Researcher: The target is the addiction module toxin RelE from the Parcubacteria group: MYRVVLSRRYKTALKRFSRHKNFDQQLLENIVDTLARGESLLPKHHDHQLTGESQEYRECHVKNNILLMYQKHEDILLLLLVDLGTHDDLFR

The starting antibody Fv, numbered sequentially along each chain, is: VH: QVQLVQSGAEVKKPGASVKVSCKASGYISLLSSINWVRQAPGQGLEWMGWIGFGDGETDYAQKVQGRVTMTADTSTSTAYMDLRSLRSDDTAVYYCARTSFYLPSLNFAVWGQGTTVTVSS VL: DIVMTQTPLSLSVTPGQPASISCKSSQSLVDDDGDTLLYWYLQKPGQPPQLLIYEASNRASGVPDRFSGSGSGTDFTLKISRVEAEDVGIYYCMQTLEKRYTFGQGTKVEIK

Backbone model:
Amino acid sequence: MYRVVLSRRYKTALKRFSRHKNFDQQLLENIVDTLARGESLLPKHHDHQLTGESQEYRECHVKNNILLMYQKHEDILLLLLVDLGTHDDLFR
Amino acid sequence: QVQLVQSGAEVKKPGASVKVSCKASGYISLLSSINWVRQAPGQGLEWMGWIGFGDGETDYAQKVQGRVTMTADTSTSTAYMDLRSLRSDDTAVYYCARTSFYLPSLNFAVWGQGTTVTVSS
Amino acid sequence: DIVMTQTPLSLSVTPGQPASISCKSSQSLVDDDGDTLLYWYLQKPGQPPQLLIYEASNRASGVPDRFSGSGSGTDFTLKISRVEAEDVGIYYCMQTLEKRYTFGQGTKVEIK
Repeated sequence: MYRVVLSRRYKTALKRFSRHKNFDQQLLENIVDTLARGESLLPKHHDHQLTGESQEYRECHVKNNILLMYQKHEDILLLLLVDLGTHDDLFR
Repeated sequence: QVQLVQSGAEVKKPGASVKVSCKASGYISLLSSINWVRQAPGQGLEWMGWIGFGDGETDYAQKVQGRVTMTADTSTSTAYMDLRSLRSDDTAVYYCARTSFYLPSLNFAVWGQGTTVTVSS
Repeated sequence: DIVMTQTPLSLSVTPGQPASISCKSSQSLVDDDGDTLLYWYLQKPGQPPQLLIYEASNRASGVPDRFSGSGSGTDFTLKISRVEAEDVGIYYCMQTLEKRYTFGQGTKVEIK
């Protein structure tokens, strides 16, 4: 089971989204739990590795255009939650 | 949505034990902890301890250390609090409540309905 | 353990008037990321506690904007700009800096 670590960007974004009616905190909880177990997400989450300058990161879809950006470090069993937000939030 | 549903009221004599259950309906993360908080009549909230739902790790408040055991059964999504060597000052409403490691801004946002434990001779 | 001290322990308020509750911690509640790990709860009569304010100043979902939290370090305040009948109950502060969670003694708010 991966050890979950939160970035500062993720914490800041979570505070922002926790005020929004459309943010599904329980679904985010399920996604993180699935990732921490080393299991694959359901196809609807479109989990994939990013390309180009962001190729060290993965992203998946939570809901309502909200994305979770994360890293898995398999050698040390670490799951880093990097950022949370819309595509524009994450990539300008 | 997760809801926490607790077992019914208990009446016990001094020296007995009580075991209170807390069942999660709906999804509950294995990264969650279930906390037990009690409230004596007319008194404030007193944290008793937590159990990690998936890993079974525990920590107990010093006041109840040695008299309490907290367990979890992941197959039934149920946590338990066993309090032994009961005294009259253990009379209280016992609540369970959830904390989540990666959603720390929502700690203790979900509570059970409470279980009244009365200890009398 | 971190000791949380509330004042006053009881407060009678005329409807529509402001109310203010103080909470002091025995040590700073600021974590390594600069977040202030202080929470406020309301326990209405006969109910379990409900979350009002997380991390000192953030209102939980569905909490009216007449509730506000402030403070940093060791001194914290919950304010109700206009007290309504539904605001009656016992208010608690709580810290999450240490996972041995501790609550203040509670402040009973009632309407006179």

Modeller: The complexes are computed, so every structure and binding outcome here is a prediction rather than a measurement.

Researcher: The first round is VH Y27→L, in CDR-H1. The tyrosine rests against target N30 and D33 and hydrogen-bonds to the latter. Is the change likely to strengthen binding?

Modeller: No, it probably weakens it. The variant has no reliable pose, so its contacts cannot tell us why. The starting Fv remains the working design.

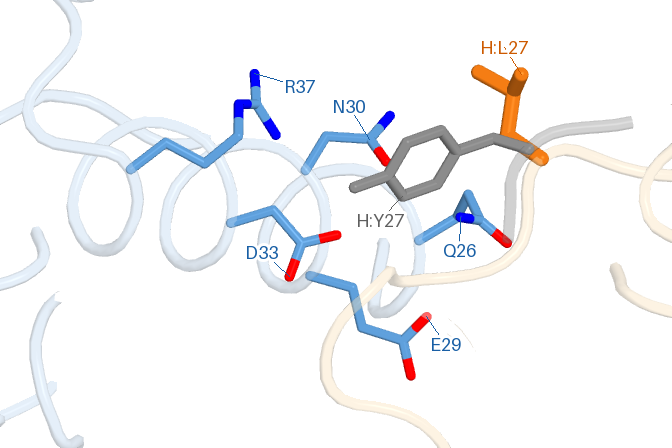
VH Y27→L near target Q26, E29, N30 and D33, with the old side chain gray, the new one orange and target residues blue. Only one of the repeated predictions is pictured each time, with dashes for its possible hydrogen bonds; the text goes by what most predictions agree on, which may be fewer bonds.

Researcher: VH P104, in CDR-H3, only grazes target L6. In the model, does P104→I tighten or loosen the complex?

Modeller: It loosens the modelled complex, and no clear placement emerges. Proline restricts the backbone, so it may matter more for shaping the loop than for touching the target. It stays.

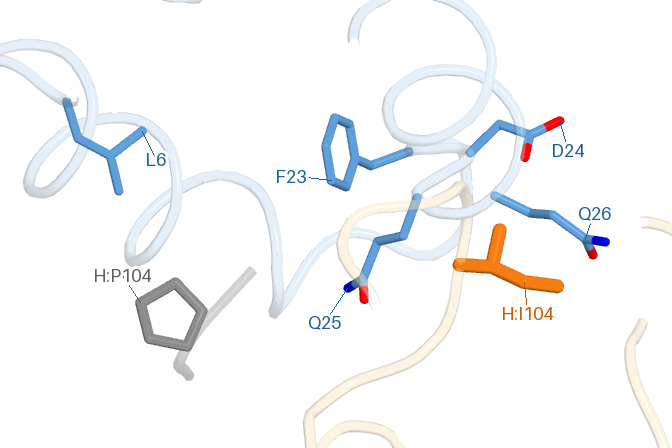
VH P104→I laid onto the earlier pose, with target L6, F23 and Q25.

Researcher: VL G34, in CDR-L1, has no consistent contact with the target. Any predicted binding penalty from G34→A?

Modeller: None, and no bonus either. Alanine brushes target R8, and VL D35 gains a salt bridge to target K11. There seems to be room for a methyl group but little use for it, so glycine stays.

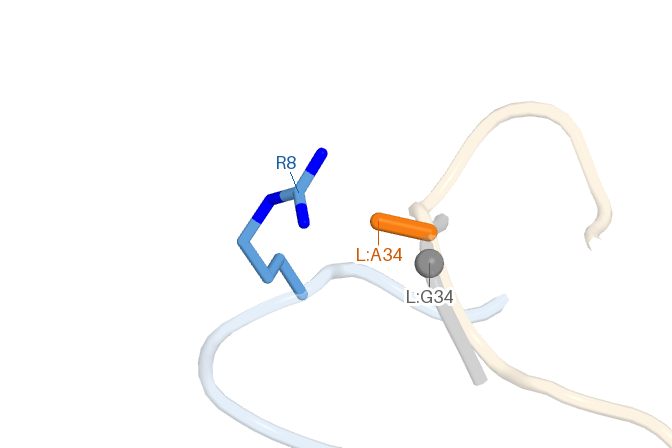
VL G34→A beside target R8.

Researcher: VH S32 hydrogen-bonds to target E29, while VL D33 has a backbone hydrogen bond with target R8 and a salt bridge to K11. Is VH S32→N/VL D33→R likely to strengthen binding?

Modeller: No, it probably weakens it, and the pair is dropped. There is no dependable pose to inspect. Arginine may be repelled by target R8 and K11, or asparagine may fit poorly beside E29, but the effects cannot be separated.

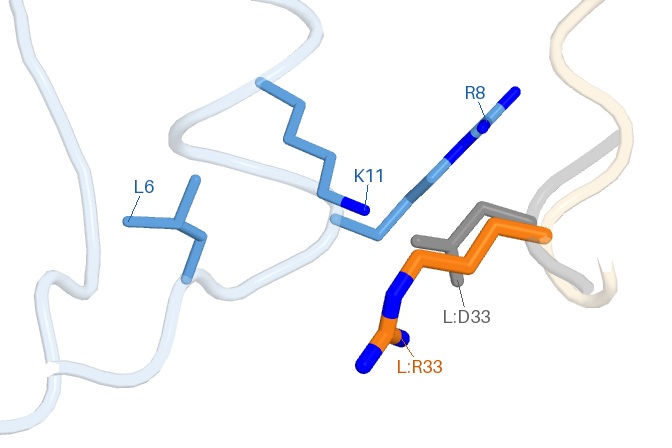
VL D33→R laid onto the earlier pose, with target L6, R8 and K11.

Researcher: VH Y27→W/VL D33→F replaces the tyrosine lying on target N30 and D33, and the aspartate paired with target K11. Does the modelled complex tighten or loosen?

Modeller: Neither, so both are set aside. Tryptophan covers target E29, N30 and D33 without the hydrogen bond, and phenylalanine lies along target S7, R8 and K11. VL D35 picks up the K11 salt bridge, while VH L106 leaves target Q25. Gains and losses may cancel.

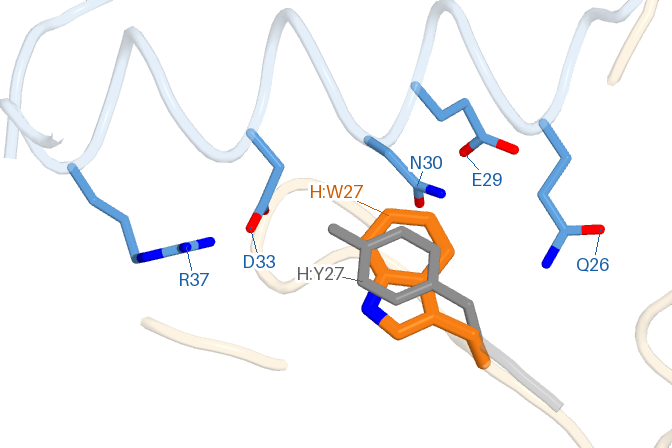
VH Y27→W with target E29, N30 and D33.

Researcher: VL Y54, a framework residue, leans on target S18 and hydrogen-bonds to it. Any predicted penalty from Y54→T?

Modeller: None, but no benefit. Threonine makes no lasting contact with the target, which suggests the tyrosine's contacts contribute little. The working design is unchanged.

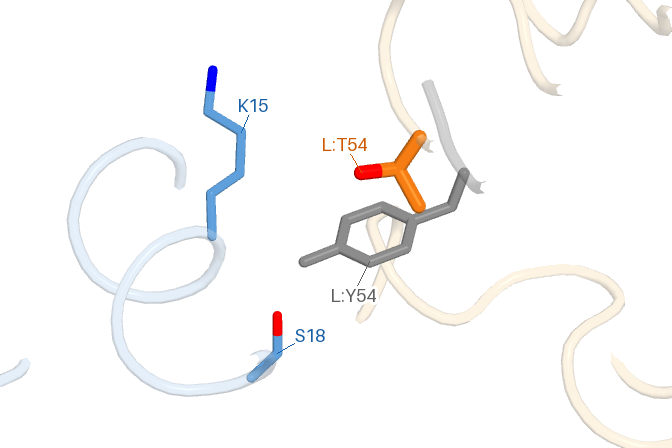
VL Y54→T with target K15 and S18.

Researcher: VH Y102, in CDR-H3, sits against target E29 and V32 and has a backbone hydrogen bond with Y10. Is Y102→D likely to strengthen binding?

Modeller: No, weaker binding is predicted, and the change is dropped. The variant cannot be placed with confidence. A carboxylate would plausibly be unwelcome beside the target's acidic E29 and nonpolar V32.

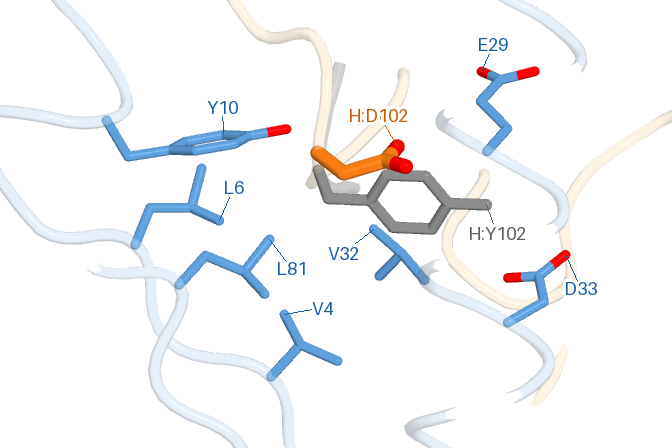
VH Y102→D among target L6, Y10, E29 and V32.

Researcher: Back at VL Y54, which touches target S18, does Y54→W tighten or loosen the modelled complex?

Modeller: Neither. Tryptophan lies against target K15 and S18 without a hydrogen bond, VH P104 meets target L14, and VL D35 pairs with target K11. With small and large replacements both neutral, this position looks permissive. Tyrosine stays.

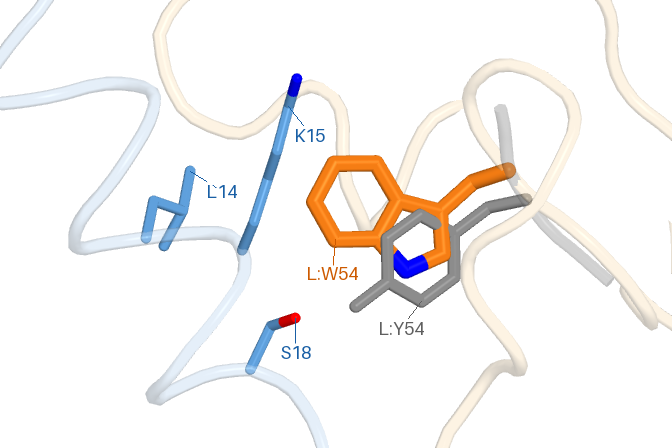
VL Y54→W with target L14, K15 and S18.

Researcher: VH Y102 contacts target Y10, E29 and V32, and VH L103 contacts target L14 and E29. Any predicted penalty from Y102→I/L103→Q?

Modeller: None; it's a predicted bonus, and both enter the working design. Isoleucine keeps the tyrosine's contacts and also reaches target L6, L28 and L81. Glutamine lies against target L14, Q25 and L28, hydrogen-bonding to E29 and the Q25 backbone. Elsewhere, VH Y27 and S100 gain hydrogen bonds with target Q26 and E29 respectively.

The branched hydrocarbon seems to suit a nonpolar pocket, with the amide at its polar rim, though this round cannot apportion the credit.

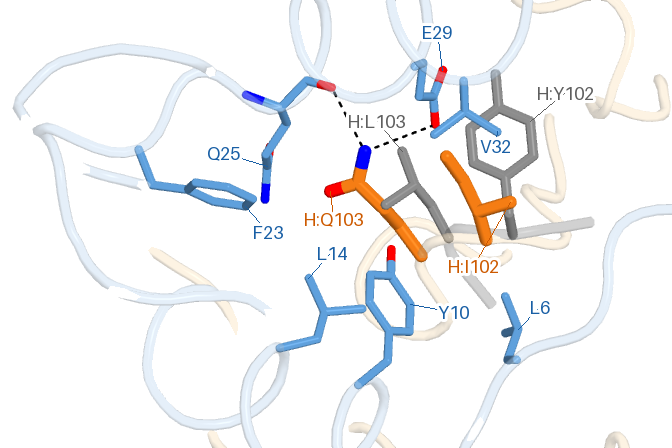
VH Y102→I/L103→Q with target L6, Y10, L14, Q25, E29 and V32.

Researcher: VH Y27 now touches target E29 and N30, with a hydrogen bond to D33 and a backbone one to Q26. VL Y54 touches target K15 and S18. Is VH Y27→I/VL Y54→T likely to strengthen binding?

Modeller: No, it is probably neutral, and neither is kept. Isoleucine retains only the backbone bond, and threonine loses touch with the target. VH S29 and L30 gain contacts with target E29 and D33, perhaps offsetting losses here and elsewhere. The ring at VH 27 appears dispensable in this setting, which leaves the earlier leucine result unexplained.

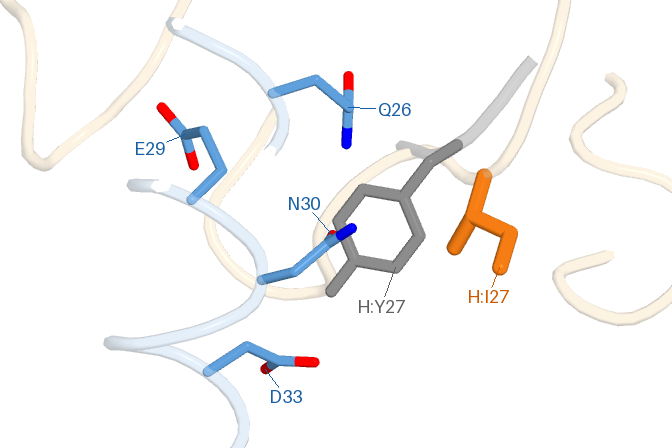
VH Y27→I with target Q26, E29, N30 and D33.

Researcher: VH Q103 hydrogen-bonds to target Q25 and E29 and rests on L14 and L28. In the model, does Q103→S tighten or loosen the complex?

Modeller: Neither; predicted binding is about the same. Serine only skims target L14, Q25 and E29, and VH I102 loses target L28. Glutamine stays, but its hydrogen bonds seem inessential, perhaps because they merely replace bonds to water.

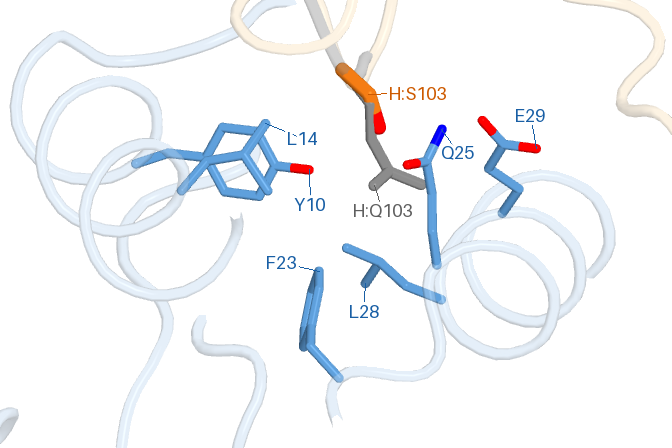
VH Q103→S with target L14, Q25, L28 and E29.

Researcher: VH I102 sits among target L6, L28, E29, V32 and L81, with a backbone bond to Y10. Any predicted penalty from I102→K?

Modeller: Yes, a penalty is predicted, so isoleucine stays. Lysine still touches target E29 and V32 and forms a salt bridge with target D33, but the other contacts go. The new charge pair apparently cannot make up for vacating the nonpolar pocket.

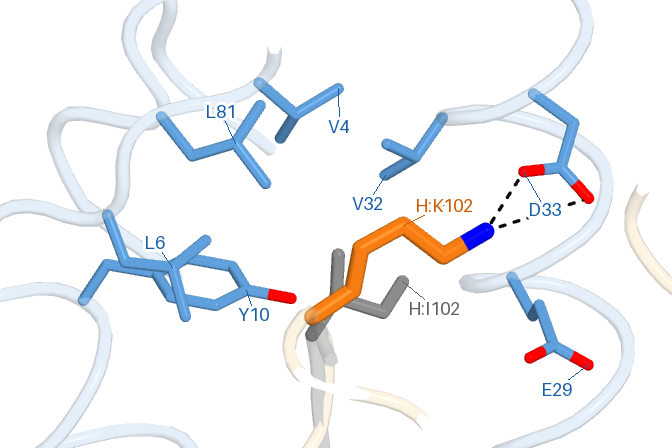
VH I102→K with target L6, E29, V32, D33 and L81.

Researcher: VH I102→Y/L106→Q changes that same pocket residue and the CDR-H3 leucine lying against target Q25. Is it likely to strengthen binding?

Modeller: No, it probably weakens it greatly, and both are discarded. No trustworthy pose results. Tyrosine may forfeit isoleucine's deeper contacts, but the starting Fv accommodated it, so losing the leucine, or the combination, could also matter.

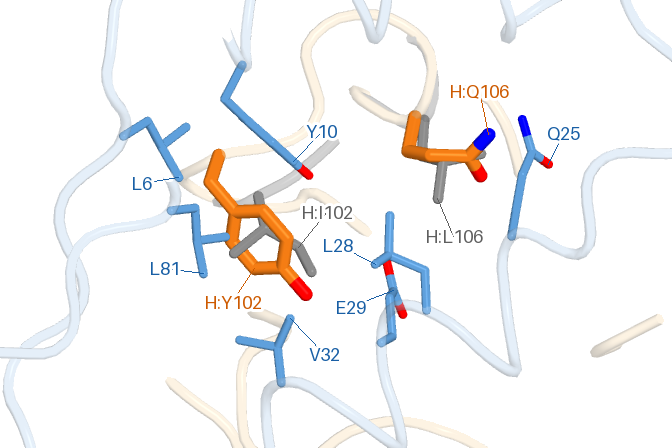
VH I102→Y/L106→Q laid onto the earlier pose, with target L6, Q25, L28, V32 and L81.

Researcher: VH S105, also in CDR-H3, makes only glancing contact with target S18 and Q25. Does S105→H tighten or loosen the modelled complex?

Modeller: It tightens it in the model and joins the working design. Histidine settles against target L14 and S18. Its ring probably covers surface that serine was too small to reach, while being polar enough for that mixed patch.

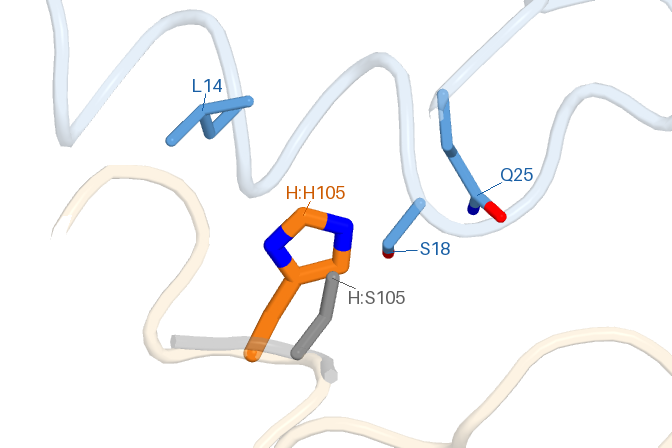
VH S105→H with target L14, S18 and Q25.

Researcher: VH I102 still contacts target L6, Y10, L28, E29, V32 and L81. Any predicted penalty from I102→L?

Modeller: Yes, the model shows a penalty, and isoleucine is retained. Leucine keeps only target E29 and V32. VH H105 gains a hydrogen bond to target S18, but VH Q103 loses its bond to target E29, and VH L106 leaves target Q25. The two residues are isomers, so shape seems to matter as well as hydrophobicity.

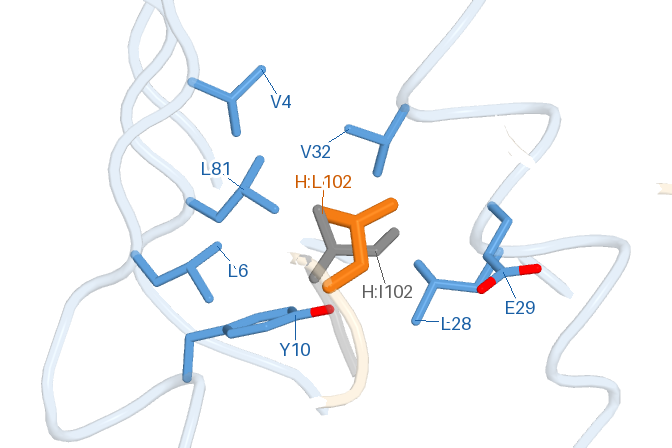
VH I102→L with target L6, L28, E29, V32 and L81.

Researcher: VH L31, in CDR-H1, rests on target V4. VL R59, in CDR-L2, is close to the similarly charged target R19. Is VH L31→K/VL R59→Q likely to strengthen binding?

Modeller: No, probably neutral, so neither is adopted. Lysine just brushes target Y2, V4 and D33, glutamine grazes target R19, and VH L30 loses target M1. Relief of repulsion may balance lost packing, or both may matter little.

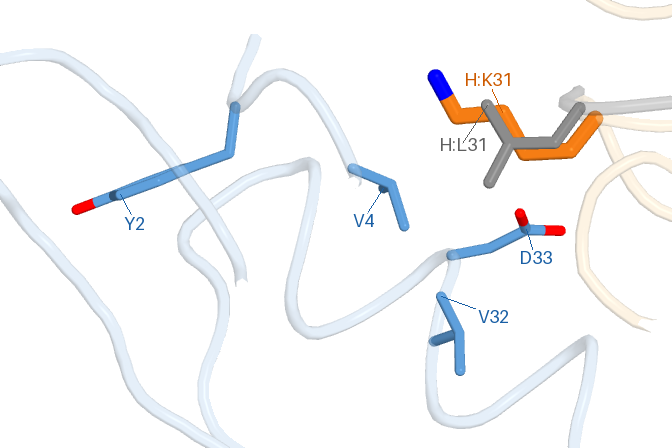
VH L31→K with target Y2, V4, V32 and D33.

Researcher: VH G26, in CDR-H1, scarcely reaches target Q26. In the model, does G26→L tighten or loosen the complex?

Modeller: It tightens the modelled complex and is kept. Leucine lies against target Q26. VH S29 gains a hydrogen bond to target E29, VH L30 reaches target R37, and VL D31 pairs with target K11, although VH R98 loses its salt bridge to target E29. The gain may come from both the added surface and these adjustments.

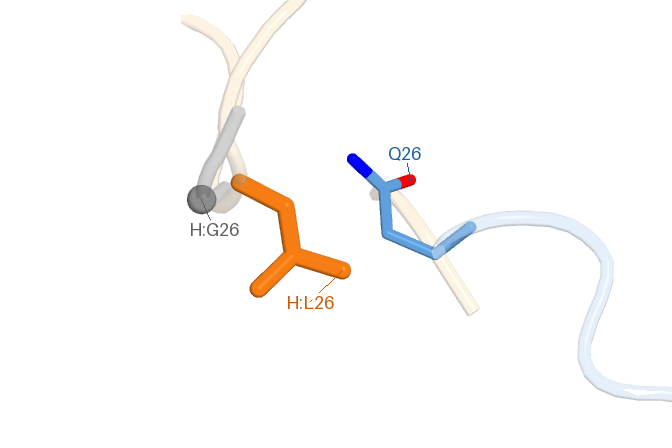
VH G26→L beside target Q26.

Researcher: Which design comes out best overall?

Modeller: The one carrying VH G26→L/Y102→I/L103→Q/S105→H, with VL unchanged. It is predicted to bind far better than the start, with moderate confidence in the modelled interface. Its sequence is: VH: QVQLVQSGAEVKKPGASVKVSCKASLYISLLSSINWVRQAPGQGLEWMGWIGFGDGETDYAQKVQGRVTMTADTSTSTAYMDLRSLRSDDTAVYYCARTSFIQPHLNFAVWGQGTTVTVSS VL: DIVMTQTPLSLSVTPGQPASISCKSSQSLVDDDGDTLLYWYLQKPGQPPQLLIYEASNRASGVPDRFSGSGSGTDFTLKISRVEAEDVGIYYCMQTLEKRYTFGQGTKVEIK

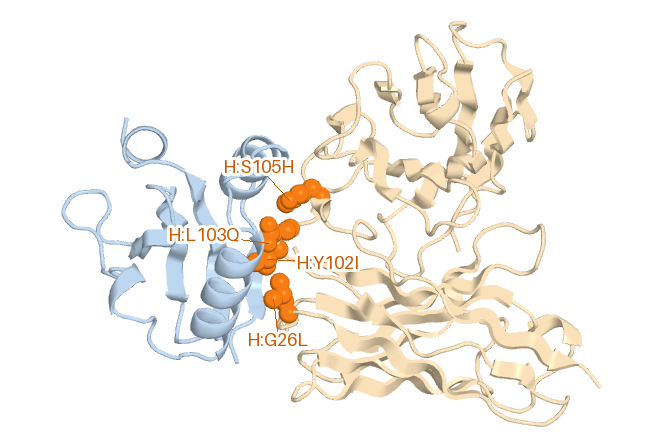
The whole final complex, with the target pale blue, the binder pale orange and side chains that differ from the start as orange spheres.

Researcher: What does this target want from a binder?

Modeller: The predictions favor a CDR-H3 that fits the nonpolar pocket of target L6, L28, V32 and L81, with isoleucine at VH 102. Nearby, they favor proline at VH 104 and histidine at VH 105, against target L14 and S18. VH 103 accepts glutamine or serine, and keeping VH L106 on target Q25 is prudent, though it was never changed alone.

Around that core, they favor leucine at VH 26 against target Q26. The best model also has VH hydroxyl groups bonding to target E29 and D33, and acidic VL residues facing target K11 and K15. VL 54 tolerates a range of sizes.

They disfavor charge or even leucine at VH 102, and possibly positive charge facing target R8 and K11. Leucine at VH 27 also fares poorly, for unclear reasons. An extra salt bridge is no guarantee of a predicted gain, whereas every improvement here comes with added packing from the VH loops.